Editing a minibinder against a DUF559 domain-containing protein

The binder covers a surface of the target, a DUF559 domain-containing protein, where helices, strands and loops meet. This surface holds several acidic side chains, a tryptophan, a few leucines and a loop with adjacent glycines. The binder has 67 residues and lays two helices across it.

Target sequence: MQRQWTRARQLRNASTDAERRLWYFLRRRQLAGHRFRRQYPLAGYIVDFICVPARLVIELDGGQHLDAIEYDERRSAALQREGYRVLRFWNDDVLLRTDDVMREIFRVLEEKSEA

Starting binder: MSELTKQYYGYHRKFVRMRRRLRRLVHSGRKGEAAELKGIMRAHRREMQKSLKRALADKARRAAAAQ

The predicted pose of the binder on its target:
């Protein structure tokens, strides 16, 4: 029991502030009724956020993975082969310019609805 | 945009340029140069994070003062 919720606390503390902020605005269908999920398995990867009906993946970037350039390219290609659009935002923009991030996500969702 | 947020985005722009250069070095197989740039980028990222923390604190202060 005690070991388990110490571990759960560590996992919650591993979440970035940017991930929590973006989820606050995506959850509960509050962005024009679209349902987003977090930490979703797709194409052998775990994506940060996804809206399956819109085939939209949102990925956050903190700039810390300097050794993973080719891995990130393979990851993006795999998601695109599954028919997903991948939007990538800097953690900084989520934190400092949240409204701009949300407007861009909404714009892409609207673009896909009209197509 | 506050002065602290502008300072942050100055660091951010430089980091983005370095990451583009790093990508080119990696794709060209120039491992020694890539390793040197990664070191510079890690040091820059530490200063960038300090600047981000200051910008977020300033944003929170401004939000509280506007209540």
């Amino acid at each position: 029991m005690q070991r388990q919720w110490t571990r759960a606390r560590q996992l919650r503390n591993a979440s970035t502030d940017a991930e929590r902020r973006l989820w606050y605005f995506l959850r509960r269908r509050q962005l024009a009724g679209h349902r987003f999920r977090r930490q979703y398995p797709l194409a052998g990867y775990i994506v940060d956020f996804i809206c399956v009906p819109a085939r939209l993946v949102i990925e956050l970037d903190g700039g810390q993975h300097l050794d993973a350039i080719e891995y990130d390219e393979r990851r993006s290609a795999a998601l695109q082969r599954e028919g997903y659009r991948v939007l990538r935002f800097w953690n900084d923009d989520v934190l400092l310019r949240t409204d701009d991030v949300m407007r861009e996500i909404f714009r892409v969702l609207e673009e896909k609805s009209e197509a | 945009m506050s002065e602290l947020t502008k300072q942050y985005y100055g660091y951010h722009r430089k980091f983005v340029r370095m990451r583009r250069r790093l990508r080119r070095l990696v794709h060209s197989g120039r491992k020694g140069e890539a390793a040197e740039l990664k070191g510079i980028m890690r040091a820059h990222r530490r200063e960038m994070q300090k600047s981000l923390k200051r910008a977020l604190a300033d944003k929170a202060r401004r939000a509280a003062a506007a209540q």

All structures and binding effects here are predicted by computation, and none is measured in a laboratory. Each mutant is made from, and compared with, the best design so far, called the parent. Edited positions are always the binder's.

The first mutant changes R to N at position 19 in helix 1, where arginine forms a salt bridge with target D61 and lies against target W90. Here is how it fares: predicted binding is far worse. No reliable bound arrangement emerges, probably because asparagine lacks both the charge and the reach. The parent stays.

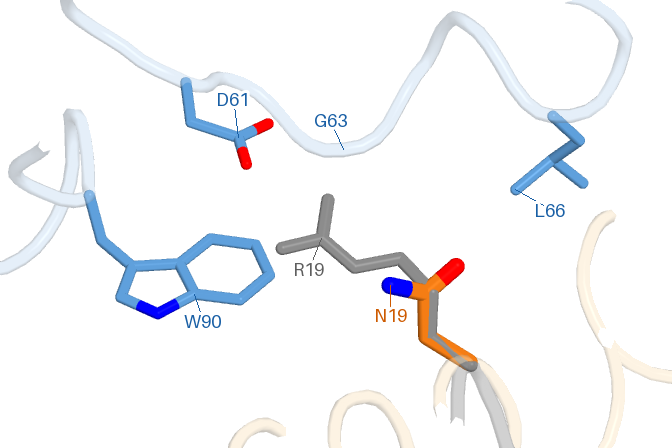
R to N at position 19, laid onto the parent's pose, with the old side chain gray, the new one orange and target D61, G63, L66 and W90 blue. Only one of the repeated predictions is pictured each time, with dashes for its possible hydrogen bonds; some don't hold up in repeat predictions, and the text doesn't count them.

The next mutant pairs Y to T at position 9 with R to Q at position 42. Y9, in helix 1, hydrogen-bonds to target D93 and rests on target L96 and R97, while R42, in helix 2, forms a salt bridge with target D67. If these edits go ahead, the parent is expected to remain much the better binder. The mutant cannot be placed with confidence. Losing the ring, the charge or both could be responsible.

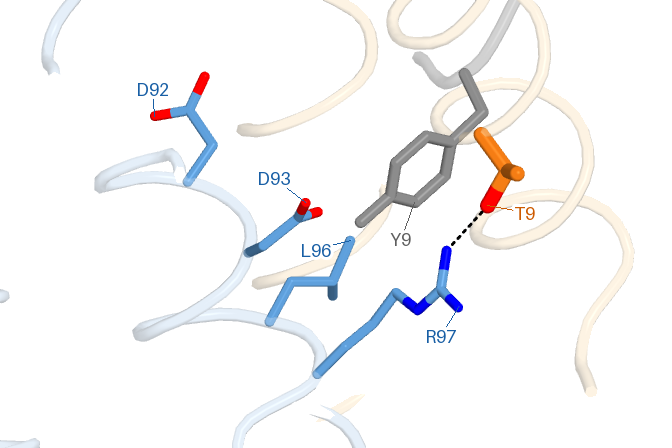
Y to T at position 9, with target D92, D93, L96 and R97.

A to P at position 55 replaces a helix 2 alanine that only grazes target L96. There is reason to expect far weaker binding, so alanine stays. The docking becomes uncertain, plausibly because proline, which has no backbone amide hydrogen, distorts the helix between the binder's contact residues L52 and L56.

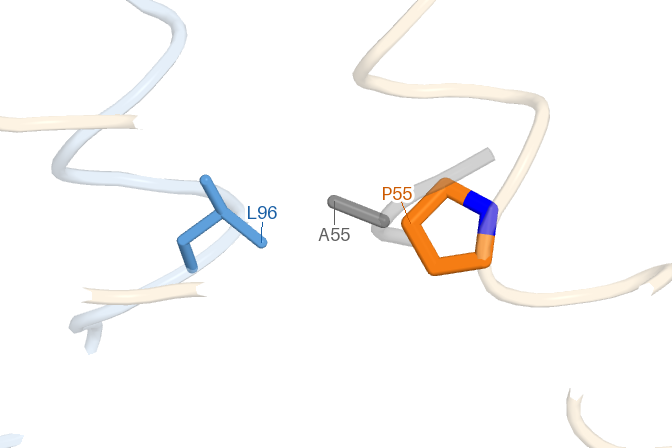
A to P at position 55, laid onto the parent's pose beside target L96.

R to E at position 19 again removes the arginine that meets target D61 and W90. This edit greatly weakens predicted binding and is dropped. No dependable complex results. Glutamate would face a like charge, but since neutral asparagine also fares badly, losing arginine may be explanation enough.

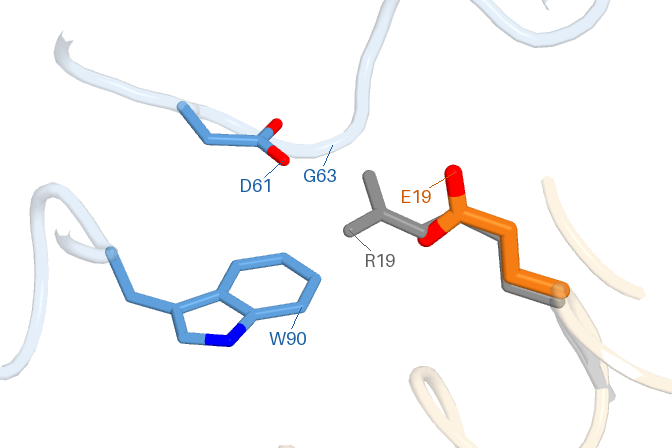
R to E at position 19, laid onto the parent's pose, with target D61, G63 and W90.

R to Y at position 45 replaces a helix 2 arginine that leans on target Q64. Note on this edit: predicted binding goes up, and the mutant becomes the parent. Tyrosine lies against target G63 and Q64 and hydrogen-bonds to Q64 and the backbone of target G62. Glycines leave the loop's backbone exposed, which likely suits a flat ring with a polar tip. Elsewhere, binder L52 gains contact with target D92, and binder K59 loses its hydrogen bond to the backbone of target L96.

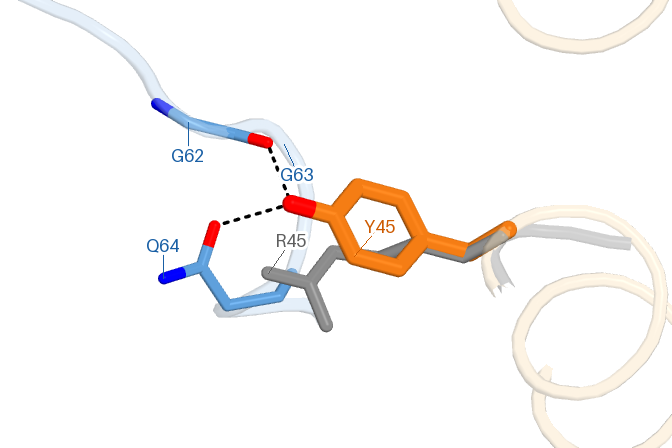
R to Y at position 45, with target G62, G63 and Q64.

Y to I at position 9 comes with L to A at position 56. The tyrosine contacts target D93, L96 and R97, and the leucine sits against target L95 and L96. With these edits, the modelled association seems to deteriorate sharply, and neither is kept. The binder's placement is unresolved. Both edits shrink side chains around target L96, so either could be at fault.

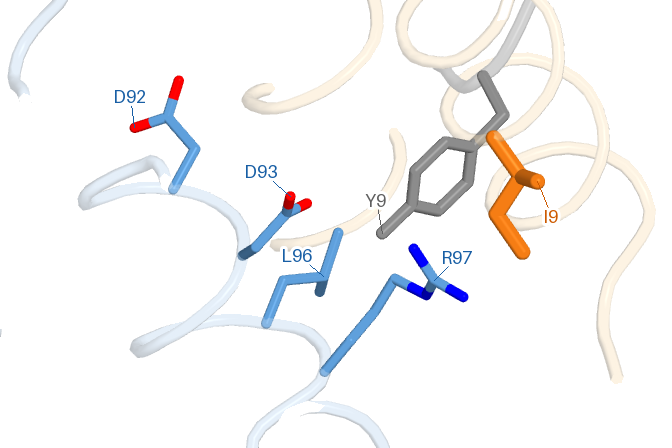
Y to I at position 9, with target D92, D93, L96 and R97.

Another mutant combines V to L at position 16 with A to W at position 55. The valine touches target W90, and the alanine skims target L96. Here the prediction is much poorer binding, so the parent stays. No convincing fit appears. Added bulk may crowd either site, but the effects cannot be separated.

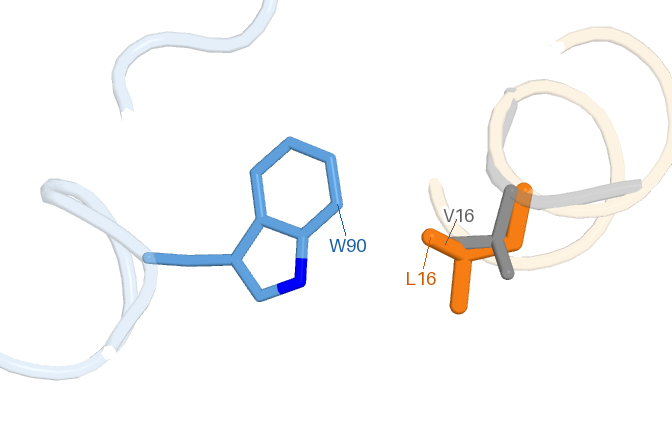
V to L at position 16, laid onto the parent's pose beside target W90.

Y to H at position 45 exchanges the ring lying along target G62, G63 and Q64. If this edit goes ahead, the mutant is expected to roughly match the parent, which keeps its tyrosine. Histidine preserves the packing and the bond to the G62 backbone. It loses the hydrogen bond to Q64, suggesting that this bond matters little.

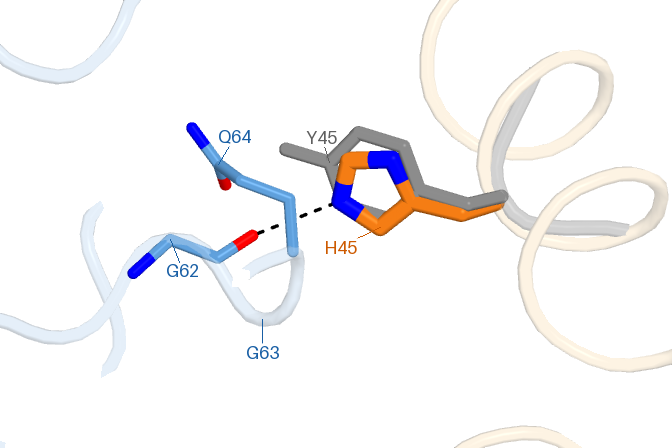
Y to H at position 45, with target G62, G63 and Q64.

T to V at position 5 alters a helix 1 residue that hardly reaches target L96. There is reason to expect neither stronger nor weaker binding, and threonine stays. Valine makes equally faint contact, so the position appears peripheral.

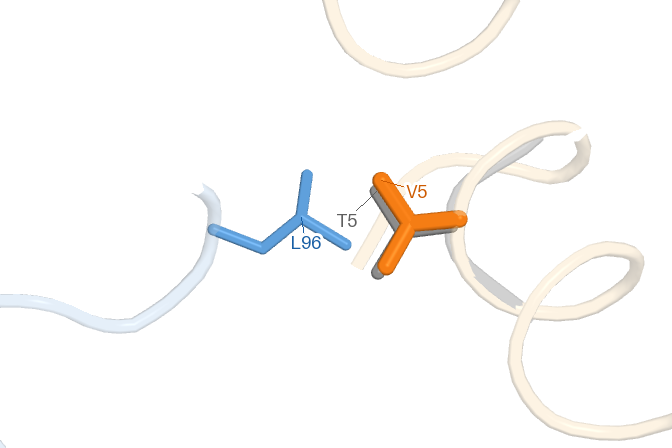
T to V at position 5, with target L96.

H to K at position 27 replaces a helix 1 histidine that hydrogen-bonds to target E73. The edit weakens predicted binding, leaving the parent in place. Lysine forms a salt bridge with E73, but binder L22 loses contact with target L66. An exposed charge pair may not repay the lost hydrophobic packing.

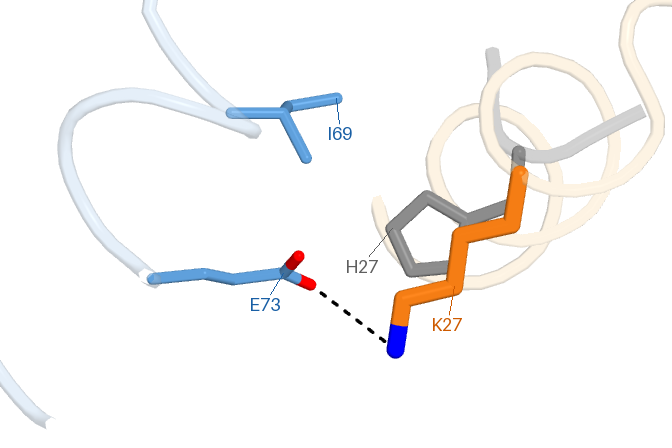
H to K at position 27, with target I69 and E73.

Y to Q at position 45 removes the ring that meets target G62, G63 and Q64. Note on this mutant: computed binding goes down, so tyrosine stays. Glutamine hydrogen-bonds to the G63 backbone but no longer packs against the loop, while binder H12 gains a hydrogen bond to target D92. As tyrosine and histidine both do better than arginine or glutamine, the loop seems to prefer a ring.

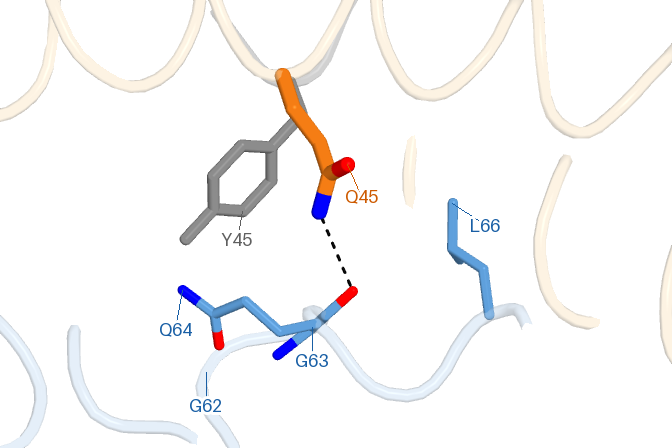
Y to Q at position 45, with target G62, G63, Q64 and L66.

F to Y at position 15 is combined with H to K at position 27. The phenylalanine, in helix 1, rests on target G63 and W90, and the histidine bonds to target E73. With this pair, the modelled association seems to improve, and both edits pass into the new parent. Y15 keeps the packing and adds a hydrogen bond to the G63 backbone, while K27 forms its salt bridge with E73. Since the lysine alone was unfavorable in the same parent, the gain probably comes from the new hydroxyl, though Y15 is not tested alone.

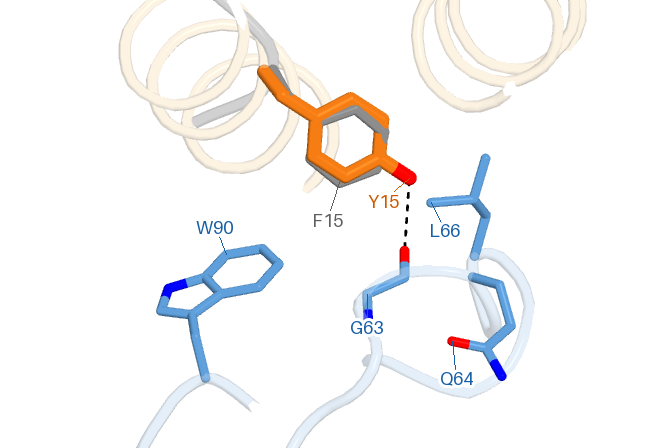
F to Y at position 15, with target G63, Q64, L66 and W90.

H to Q at position 12 changes a helix 1 residue lying against target W90. The upshot is that this mutant is predicted to bind better, and it becomes the parent. Glutamine keeps that contact and hydrogen-bonds to target D93. Binder Y9 also settles against D93, and binder Q49 gains a hydrogen bond to target D92. A flexible amide may fit this acidic patch better than a rigid ring.

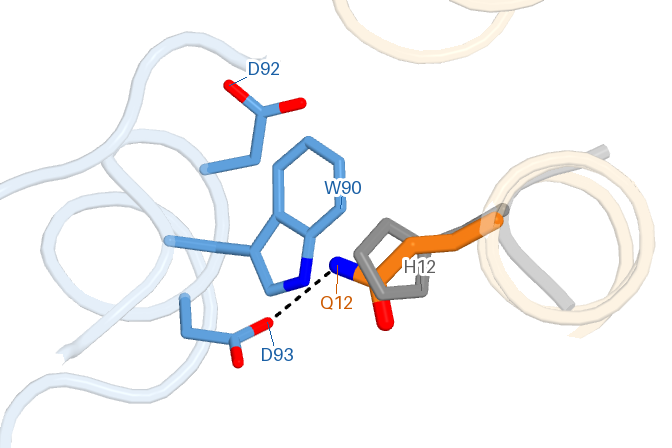
H to Q at position 12, with target W90, D92 and D93.

L to V at position 22 shortens a helix 1 side chain nestled against target L66 and I69. If this edit goes ahead, the parent is predicted to be the better binder by far, so leucine stays. Valine misses L66 and only brushes I69, likely leaving this hydrophobic patch poorly covered. Farther away, binder M48 gains contact with target W90, but binder Q49 loses its bond to target D92, and binder K59 approaches the like-charged target R21.

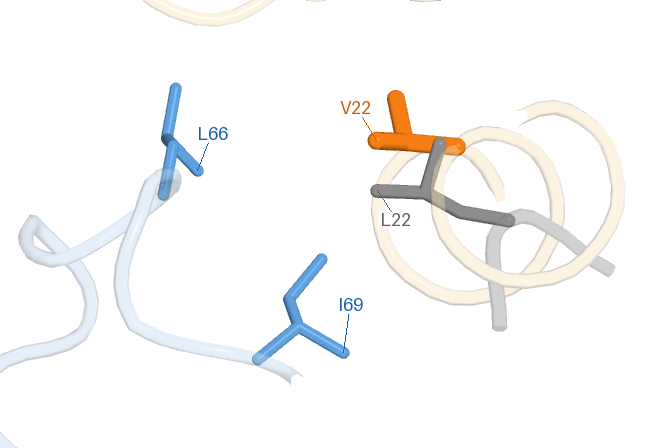
L to V at position 22, with target L66 and I69.

L to F at position 52 accompanies L to M at position 56. These helix 2 leucines flank target L96, with L52 also touching target D92 and L56 touching target L95. There is reason to expect much weaker binding, and both leucines stay. The bound geometry is too uncertain to read contacts from. The patch may need leucine's shape, but neither edit can be singled out.

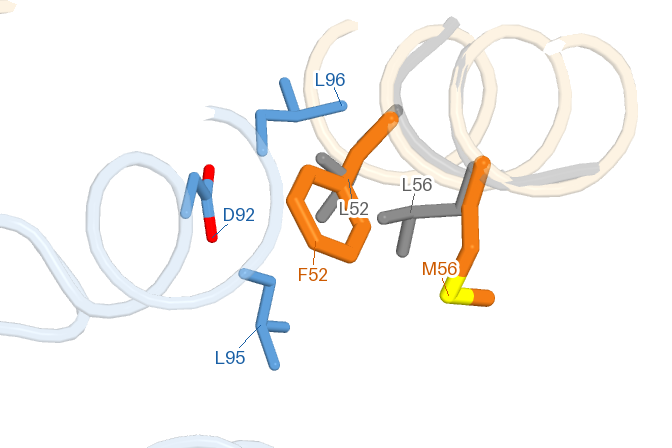
L to F at position 52 and L to M at position 56, laid onto the parent's pose, with target D92, L95 and L96.

G to A at position 39 alters a helix 2 residue with no lasting target contact. The edit leaves predicted binding essentially unchanged and is not carried forward. Alanine makes no consistent contact either, and its usual advantage in helices brings no evident gain.

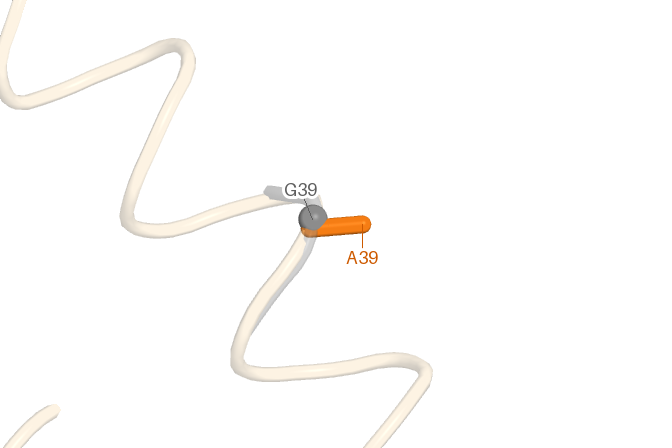
G to A at position 39, with no target residue near enough to draw.

Y to K at position 9 replaces the tyrosine that bonds to target D93 and lies across target D93, L96 and R97. Note on this edit: expected binding drops steeply, and the parent stays. Lysine forms a salt bridge with D93 but gives up the packing and sits near the positive R97. Binder K59 regains its bond to the target L96 backbone while nearing target R21. Loss of the ring is the likely cause, which also fits the mutants carrying threonine or isoleucine here.

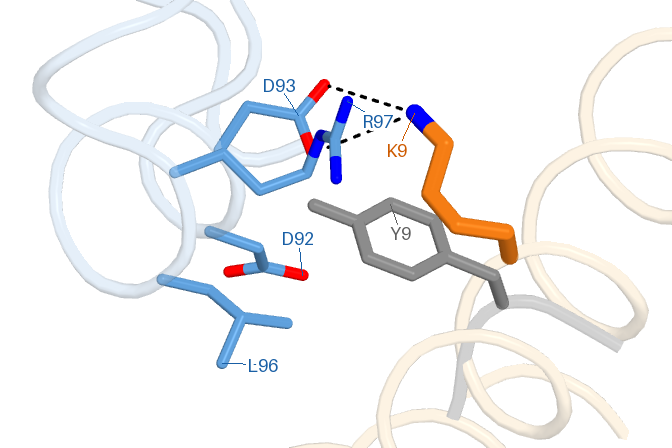
Y to K at position 9, with target D92, D93, L96 and R97.

The best design carries H to Q at position 12, F to Y at position 15, H to K at position 27 and R to Y at position 45. It is predicted to bind far better than the start, with a confidently modelled interface.

Final binder: MSELTKQYYGYQRKYVRMRRRLRRLVKSGRKGEAAELKGIMRAHYREMQKSLKRALADKARRAAAAQ

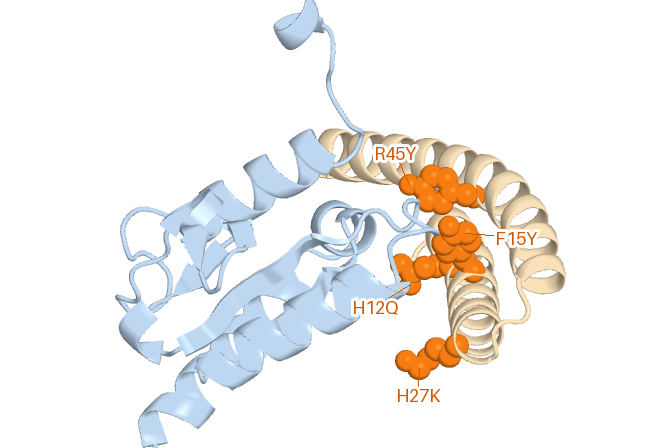
The final complex, with the target pale blue, the binder pale orange and side chains that differ from the start as orange spheres.

For this target, the predictions favor side chains that combine packing with a polar bond. The target's glycine loop suits rings that hydrogen-bond to its backbone: tyrosine at binder position 15, and tyrosine or histidine at 45. Target D61 and W90 suit arginine at 19, and the region around target D93 suits tyrosine at 9 and glutamine at 12. Leucine is favored at 22, against target L66 and I69, and, on evidence from paired edits only, at 52 and 56 around target L96. Positions 5 and 39 tolerate the small changes tried. The predictions argue against proline within helix 2, shorter side chains at 19 or 22, and trading packing for a salt bridge, even on this acidic surface.